The target is an HTH gntR-type domain-containing protein; proteins of this family are typically bacterial transcription regulators that pair a DNA-binding domain with a second domain that senses small molecules. The binder is a nanobody, a single antibody domain that grips mainly with three loops, CDR1, CDR2 and CDR3.

Target sequence: MNPEQSDTREPLRRVGLIDQAAARFRDEVVSGRWPVGERIPTEVALVAEFGIGRNTVREALQSLVHAGLLRREQGRGTFVISRSELTGTLERQLAGGSRRHYLELRLALDSTAASLAAASRTDGDVVLLRDLRDRREETWSTDDPDARASADLDLHRAIVEATHNPLYVTLYSSMLDVFAVHMRDEENEDEDAAHRHHHELVEAIADADADRAAGAVAAIMDPFLR

Starting nanobody: QVQLQESGGGLVQPGGSLRLSCAASGDILDFKNGGWYRQSPGKQRELVATIWRYSGNAHVYSVKGRFTISRENAKNAWYLQMNSLKPEDTGVYYCHANDAVEGISWGQGTQVTVSS

The two are predicted to dock like this:
Amino acid sequence: MNPEQSDTREPLRRVGLIDQAAARFRDEVVSGRWPVGERIPTEVALVAEFGIGRNTVREALQSLVHAGLLRREQGRGTFVISRSELTGTLERQLAGGSRRHYLELRLALDSTAASLAAASRTDGDVVLLRDLRDRREETWSTDDPDARASADLDLHRAIVEATHNPLYVTLYSSMLDVFAVHMRDEENEDEDAAHRHHHELVEAIADADADRAAGAVAAIMDPFLR
Amino acid sequence: QVQLQESGGGLVQPGGSLRLSCAASGDILDFKNGGWYRQSPGKQRELVATIWRYSGNAHVYSVKGRFTISRENAKNAWYLQMNSLKPEDTGVYYCHANDAVEGISWGQGTQVTVSS
Repeated sequence: MNPEQSDTREPLRRVGLIDQAAARFRDEVVSGRWPVGERIPTEVALVAEFGIGRNTVREALQSLVHAGLLRREQGRGTFVISRSELTGTLERQLAGGSRRHYLELRLALDSTAASLAAASRTDGDVVLLRDLRDRREETWSTDDPDARASADLDLHRAIVEATHNPLYVTLYSSMLDVFAVHMRDEENEDEDAAHRHHHELVEAIADADADRAAGAVAAIMDPFLR
Repeated sequence: QVQLQESGGGLVQPGGSLRLSCAASGDILDFKNGGWYRQSPGKQRELVATIWRYSGNAHVYSVKGRFTISRENAKNAWYLQMNSLKPEDTGVYYCHANDAVEGISWGQGTQVTVSS
């Protein structure tokens, strides 16, 4: 008869408080209830809200920091940096790359995504892409660089989704977030060229023309790779 | 044709929450994605959120993390959870569905009113 010598161990279905707290906080991040770029509640507030000890809160938050979902900022609190552990892992592993290396990688991935989207898009994908292109163009009439960056990401995410390849979507959607962090658009000041190239990109996909779609990506990226 | 039935709209105070539902039925032959648009008074229709069936991804475009879209594949349904509602969220919310064979379908719209 095997005695209960570990005695304090619980069955696997009894999850430790740290794991339970981490799962709850992770859900806040993934759901967007704690939005990317914003500060999460303080540790004191989390203790009160969730009815758990301070050390449990700290350990649970540390696991999310390690997973790349949160970042502590000395004296300023803890901030959400990603809704995806994959994105967080990619951020750590790809840190230290040059801007040119990010651009070359983005060119390769965007070109293939555009070609695949052209081959696989539905009429509904085309409607969405045209809506998102128009939203992107509208942000250039505002003095809000964050809105411009967000609208650009929304369009490129929808292109990746129009590939209807779940493996490609899983990997590359996270890469778009990494690119947004490591690339600045102050070098993208030719508004008219940007509008022309993004118009051509969306219309090439709408026309199911994979070669034109990849060519439009190359045209978008070329000024930055020279 | 794909038929869409919306529910969950209504009147709510600022800071409140609503959950909109969209259920799809009819000839659903190759459903790709669903989502929500809204039309606020005096403004153009705007895309709010999309959810893709096969990837499972969801994107919310207009409301900076206050809204969440989710799906229930067994019911061919998707939901828009709207939290921290503001008066500018007032409008008619339309669900839509993209089926590769049957095309794009729209609901009749449900009114959301956030009184200040």

Residues are numbered sequentially along each chain, not by an antibody scheme. The site lies mostly on helices in the later part of the target. It mixes acidic residues (Asp123, Asp125, Asp131, Asp154, Glu161) with nonpolar ones (Leu128, Leu132, Pro166, Val169), and Arg135 and Arg157 add positive charge. Thr122 and His164 sit in loops at its border. Every structure and every binding effect described here is computed; none has been measured in a laboratory.

Each mutant below starts from the best design so far, which changes only when a mutant is predicted to beat it.

## Mutant 1: N33T/S55R/N57T

What happens when one CDR1 residue and two CDR2 residues change together? In the starting design, the binder's Ser55 and Asn57 both hydrogen-bond to the target's Glu161, Ser55 also touches Val169, and Asn33 just grazes Asp125.

The model predicts a large loss, and the best design so far stays as it is. The mutant has no reliable placement on the target, so there are no new contacts to read. One possible reason is size: arginine is far bulkier than the serine it replaces.

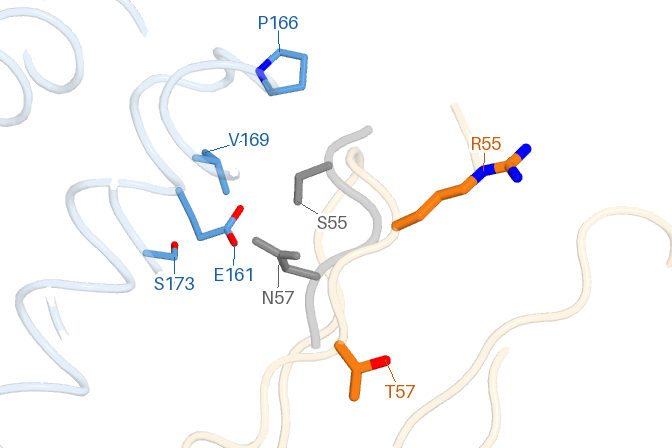
Edits S55R and N57T, with the old side chains in gray, the new ones in orange and target residues Glu161, Pro166, Val169 and Ser173 in blue. In every panel, a dashed line is a polar contact in that particular model; a bond that most other predictions lack is treated as absent in the text.

## Mutant 2: K32Y/W52F

Can two contact residues trade one side chain for another? Lys32 in CDR1 lies against Thr122 and His164, while Trp52 in CDR2 covers Leu128, Ala158 and Glu161.

Predicted binding is improved, and this mutant becomes the best design so far. Tyr32 keeps both of the lysine's contacts. Phe52 keeps Leu128 and Glu161 but gives up Ala158, and the unedited Asn98 in CDR3 gains a hydrogen bond to Asp125. Perhaps an aromatic ring suits His164 better than a charged chain does, though the two edits are not separated.

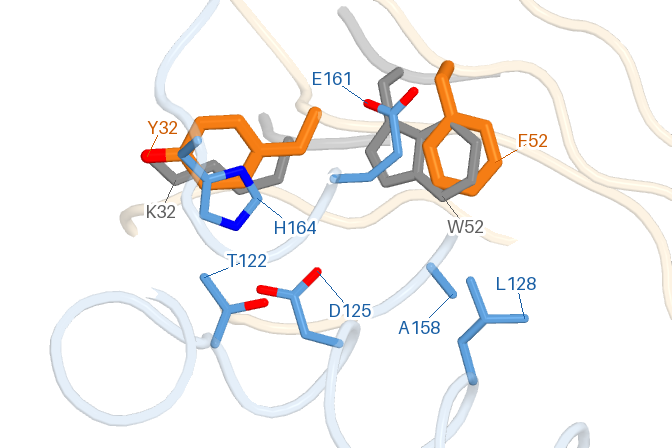
Edits K32Y and W52F, shown with target residues Thr122, Asp125, Leu128, Ala158, Glu161 and His164.

## Mutant 3: Y54I/A100E

Does CDR2 need a ring at position 54, and can CDR3 take a negative charge at position 100? Tyr54 rests on Pro166, and Ala100 only grazes Thr122.

This mutant is less likely to bind, by the model, so the best design so far is kept. Ile54 still meets Pro166, but Glu100 finds no lasting partner. Elsewhere Phe52 reaches Ala158 and His59 hydrogen-bonds to Asp154, yet these gains do not rescue the prediction. The new negative charge near an acidic stretch of the target may be part of the cost.

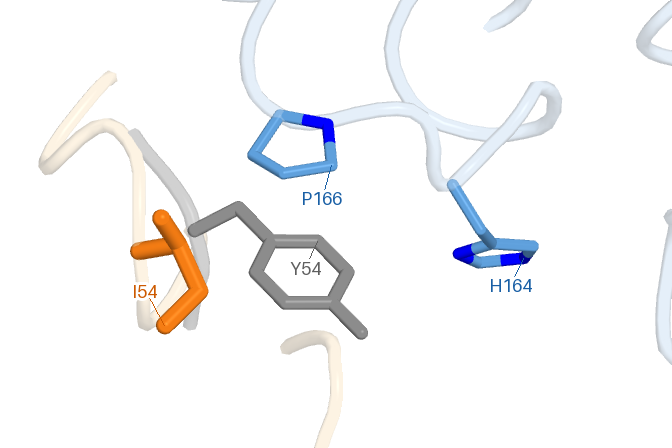
Edit Y54I, shown with target residues His164 and Pro166.

## Mutant 4: Y32A/Y54H

How much rests on the two tyrosines? Tyr32 lies against Thr122 and His164, and Tyr54 against Pro166; here they become alanine and histidine.

A large predicted loss follows, and the edits are dropped. The model cannot place this mutant with confidence. Alanine is too small to replace the surface that Tyr32 offers, which may matter, but the share of each edit is unknown.

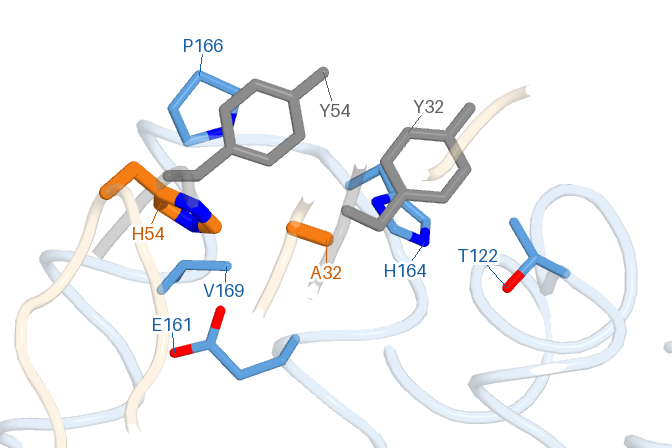
Edits Y32A and Y54H, shown with target residues Thr122, Glu161, His164, Pro166 and Val169.

## Mutant 5: Y54K/S55Q

What if neighboring CDR2 residues become longer and more polar? Tyr54 sits on Pro166, and Ser55 hydrogen-bonds to Glu161.

Predicted binding is sharply reduced, and the best design so far stands. The binder shifts on the target. Lys54 now only skims Glu161 and Val169, Gln55 rests on Ser173 without the old hydrogen bond, and Tyr32 loses Thr122. A charged lysine is probably a poor stand-in for a ring against nonpolar Pro166.

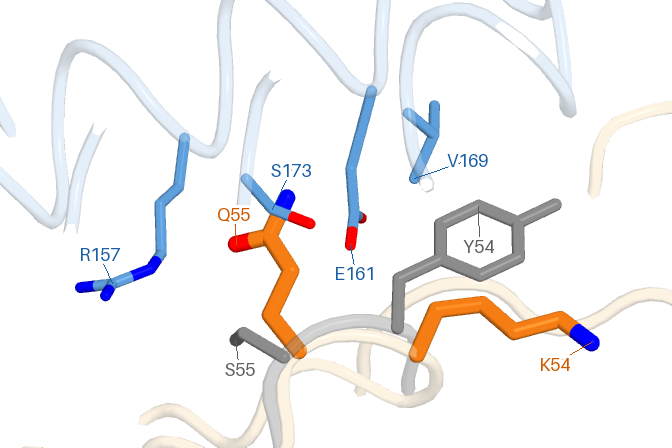
Edits Y54K and S55Q, shown with target residues Arg157, Glu161, Val169 and Ser173.

## Mutant 6: F52R/I104L

Can position 52 carry a positive charge while CDR3 swaps one nonpolar residue for another? Phe52 covers Leu128 and Glu161; Ile104 lies against Gly124 and Val127.

The pair is expected to hurt badly, and neither edit is carried forward. No dependable pose emerges. Arginine could in principle pair with Glu161, but its charge suits Leu128 poorly, a likely though unproven reason.

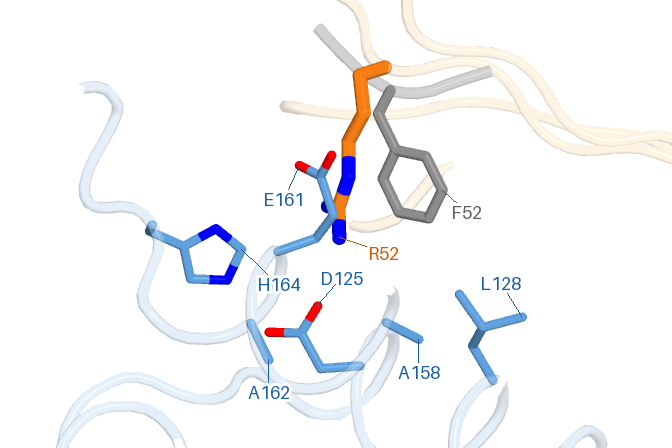
Edit F52R, shown with target residues Asp125, Leu128, Ala158, Glu161, Ala162 and His164.

## Mutant 7: T50S/Y54F

Do two modest CDR2 edits matter? Thr50 has a marginal contact with Leu128, and Tyr54 lies on Pro166. Serine removes a methyl group; phenylalanine removes a hydroxyl.

The model gives a large predicted loss, so the best design so far is unchanged. It also gives no trustworthy placement. The earlier contacts do not explain so big an effect from such small changes.

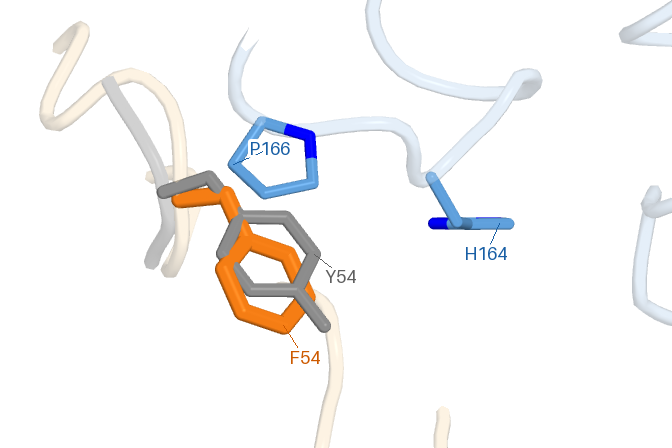
Edit Y54F, shown with target residues His164 and Pro166.

## Mutant 8: F52N/N57L/I104V

What if polar and nonpolar side chains change places in CDR2 while CDR3 is trimmed? Phe52 meets Leu128 and Glu161, Asn57 lightly touches Glu161 and Ser173, and Ile104 rests on Gly124 and Val127.

This mutant is much less likely to bind, by the model, and it is set aside. Its pose is unreliable. Polar asparagine is a weak match for Leu128, which may contribute, but three edits are mixed here.

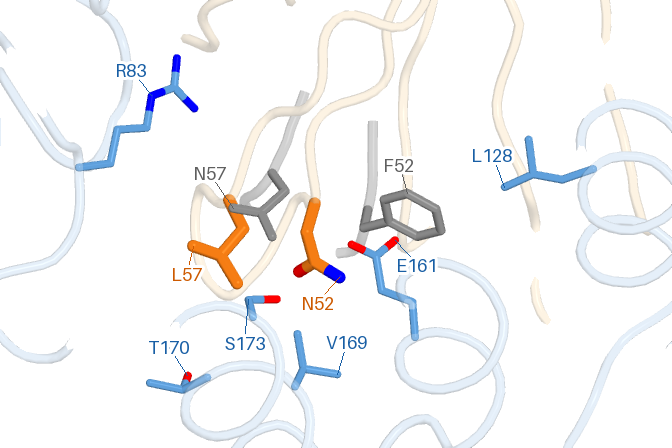
Edits F52N and N57L, shown with target residues Arg83, Leu128, Glu161, Val169, Thr170 and Ser173.

## Mutant 9: F52R/S55Y

Does arginine at position 52 fare differently beside a tyrosine at position 55? Phe52 contacts Leu128 and Glu161, and Ser55 hydrogen-bonds to Glu161.

It does not: the predicted loss is again large, and the best design so far remains. The model finds no firm placement. Bulk at position 55 may add to the problem of a charge facing Leu128.

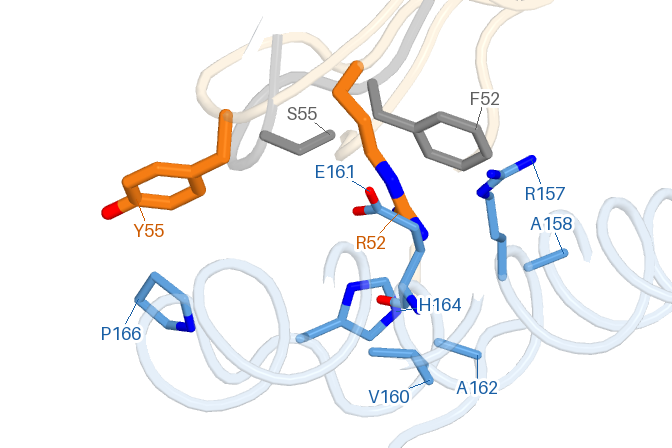
Edits F52R and S55Y, shown with target residues Arg157, Ala158, Val160, Glu161, Ala162, His164 and Pro166.

## Mutant 10: N33I/D99N/I104V

Can CDR1 and CDR3 absorb three conservative-looking edits? Asn33 grazes Asp125, Asp99 grazes Thr122, and Ile104 lies against Gly124 and Val127.

Predicted binding falls steeply, and all three edits are left behind. The pose is again uncertain. Little in the old contacts accounts for this, and the edits cannot be told apart.

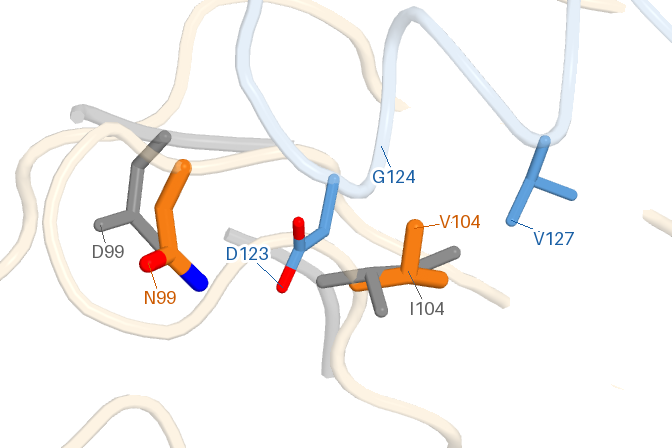
Edits D99N and I104V, shown with target residues Asp123, Gly124 and Val127.

## Mutant 11: Y32R/G103E

What do opposite charges do in CDR1 and CDR3? Tyr32 sits against Thr122 and His164, while Gly103 lightly touches Thr122, Asp123 and Gly124.

The change is expected to hurt, and by a wide margin, so the best design so far holds. No confident placement results. Glu103 would bring a negative charge close to Asp123, and repulsion there is a plausible cause.

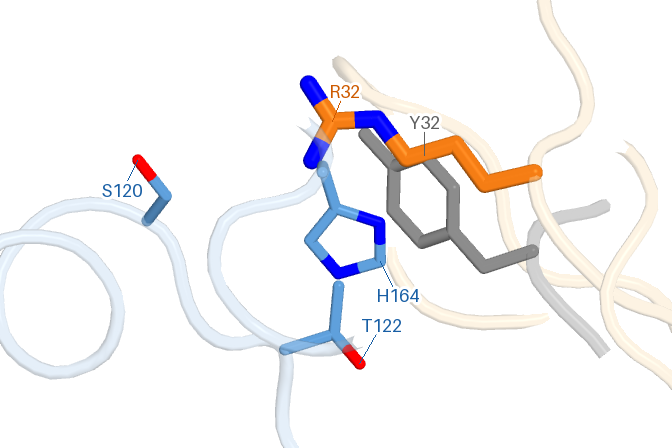
Edit Y32R, shown with target residues Ser120, Thr122 and His164.

## Mutant 12: S55G/G56N/A58I

Can CDR2 be rebuilt at three nearby positions? Ser55 hydrogen-bonds to Glu161, whereas Gly56 and Ala58 have no lasting contact with the target.

Predicted binding is improved, and the mutant becomes the best design so far. The binder shifts: Gly55 forms a hydrogen bond to Arg83 through its backbone, Asn56 hydrogen-bonds to Glu161 and Ser173, and Ile58 meets Leu132 and Asp154. Glu46 gains a salt bridge with Arg135, Val60 also reaches Arg135, and Tyr61 leaves Leu132, Arg135 and Asp154 for Asp146. Nonpolar Ile58 against Leu132 probably helps, but the three edits share the credit.

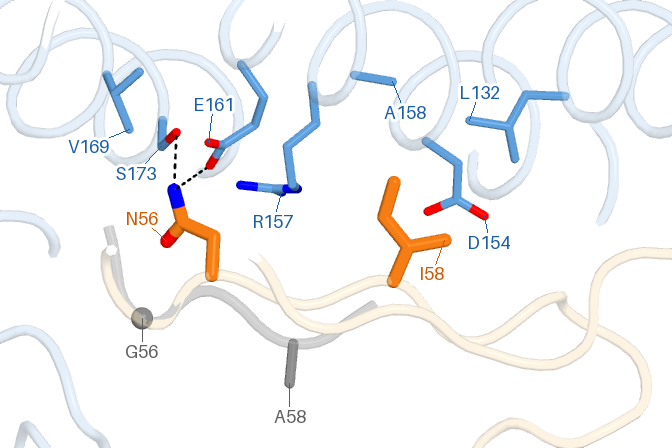
Edits G56N and A58I, shown with target residues Leu132, Asp154, Arg157, Ala158, Glu161, Val169 and Ser173.

## Mutant 13: I51A/N57D/I58T

Does the rebuilt loop tolerate smaller or more polar residues? Ile51 has no lasting target contact, Asn57 brushes Arg157, and Ile58 rests on Leu132 and Asp154.

The answer is a large predicted loss, and the best design so far is kept. The pose moves. Thr58 touches nothing lasting, Asp57 only brushes Arg83, and Ala51 stays without contact. Phe52 loses Leu128 but gains Arg157, Asn56 loses Glu161, Tyr32 loses Thr122, and Tyr61 reaches Leu132 and Arg135. The smaller, more polar threonine likely gives up useful nonpolar contact.

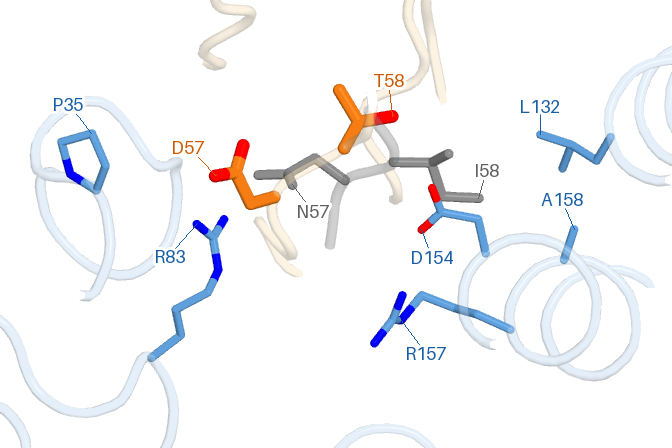
Edits N57D and I58T, shown with target residues Pro35, Arg83, Leu132, Asp154, Arg157 and Ala158.

## Mutant 14: Y54K/N98Y/I104L

Can CDR3 trade an amide for a ring while lysine sits at position 54? Tyr54 lies on Pro166. Asn98 hydrogen-bonds to Thr122 and Asp125 and touches Gly124; Ile104 lies against Asp123 and Gly124.

By the model, this mutant is far less likely to bind, and it is not carried forward. Tyr98 still touches Thr122 and Gly124 but loses both hydrogen bonds. Leu104 has no lasting contact, Lys54 merely grazes Val30 and Pro166, and Thr68 gains Pro35. Losing the polar contacts of Asn98 may be one cause among several.

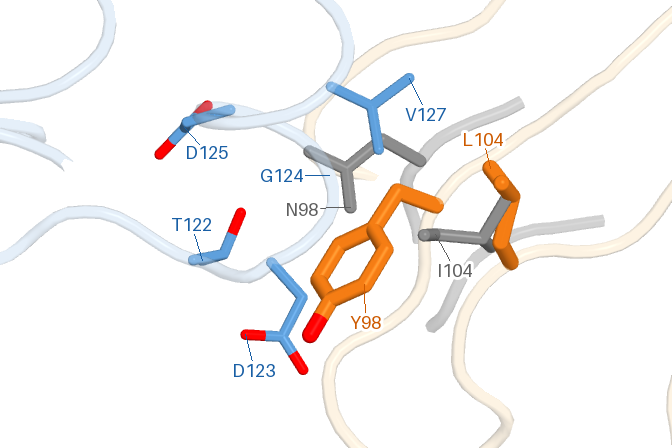
Edits N98Y and I104L, shown with target residues Thr122, Asp123, Gly124, Asp125 and Val127.

## Mutant 15: Y54L/N57T

What does a branched nonpolar chain do at position 54, with threonine at position 57? Tyr54 rests on Pro166, and Asn57 brushes Arg157.

There is a predicted gain, and this mutant becomes the best design so far. Leu54 keeps Pro166 and adds Val169, while Thr57 touches Arg157 as lightly as asparagine did. Nonpolar leucine suits both of its neighbors, a reasonable but unisolated explanation.

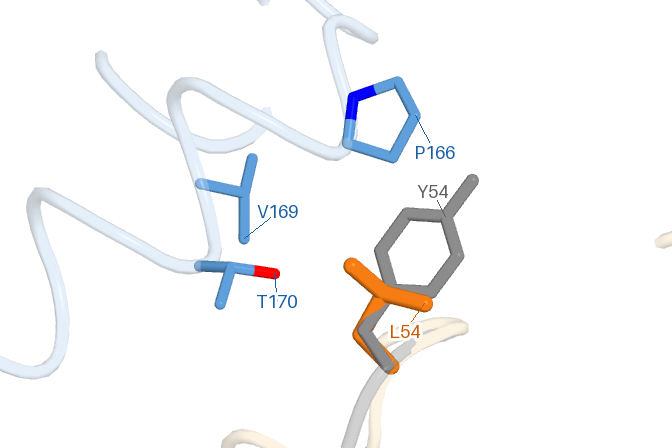
Edit Y54L, shown with target residues Pro166, Val169 and Thr170.

## What this target wants

The last mutant, Y54L/N57T, is the overall best, and its predicted binding is far better than that of the starting design.

Final nanobody: QVQLQESGGGLVQPGGSLRLSCAASGDILDFYNGGWYRQSPGKQRELVATIFRLGNTIHVYSVKGRFTISRENAKNAWYLQMNSLKPEDTGVYYCHANDAVEGISWGQGTQVTVSS

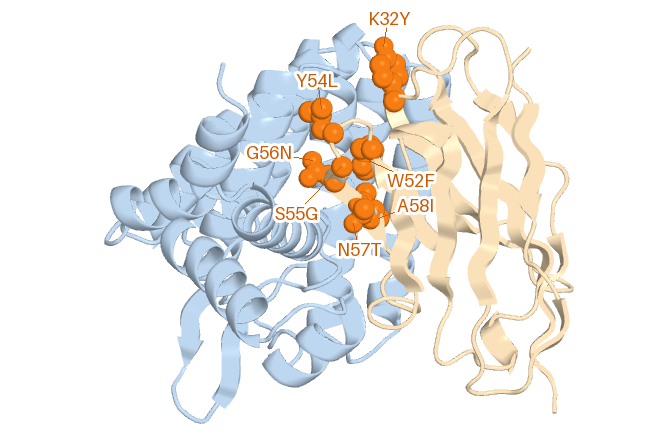
The whole final complex, with the target in pale blue, the binder in pale orange and the side chains that differ from the start as orange spheres.

The predictions favor a nonpolar center with polar contacts around it. Position 52 favors an aromatic residue over Leu128, Ala158 and Glu161; arginine and asparagine there always accompany large losses. Position 58 favors isoleucine against Leu132 and Asp154. At position 54, leucine on Pro166 and Val169 does best, although isoleucine and phenylalanine fail in other combinations, so being nonpolar is not enough by itself.

Around that center, Tyr32 serves Thr122 and His164, Asn56 hydrogen-bonds to Glu161 and Ser173, and Asn98 hydrogen-bonds to Thr122 and Asp125. Glu46 pairs with Arg135. Position 55 seems to want a small residue: glycine appears in a winner, while arginine, glutamine and tyrosine appear only in losers.

The predictions advise against new negative charge near Asp123, and against disturbing Ile104, since leucine and valine there appear only in losing mutants. Position 57 depends on its surroundings, because threonine appears in both a losing and a winning mutant. Nearly all these edits were tested in company, so each lesson is a lead to test alone.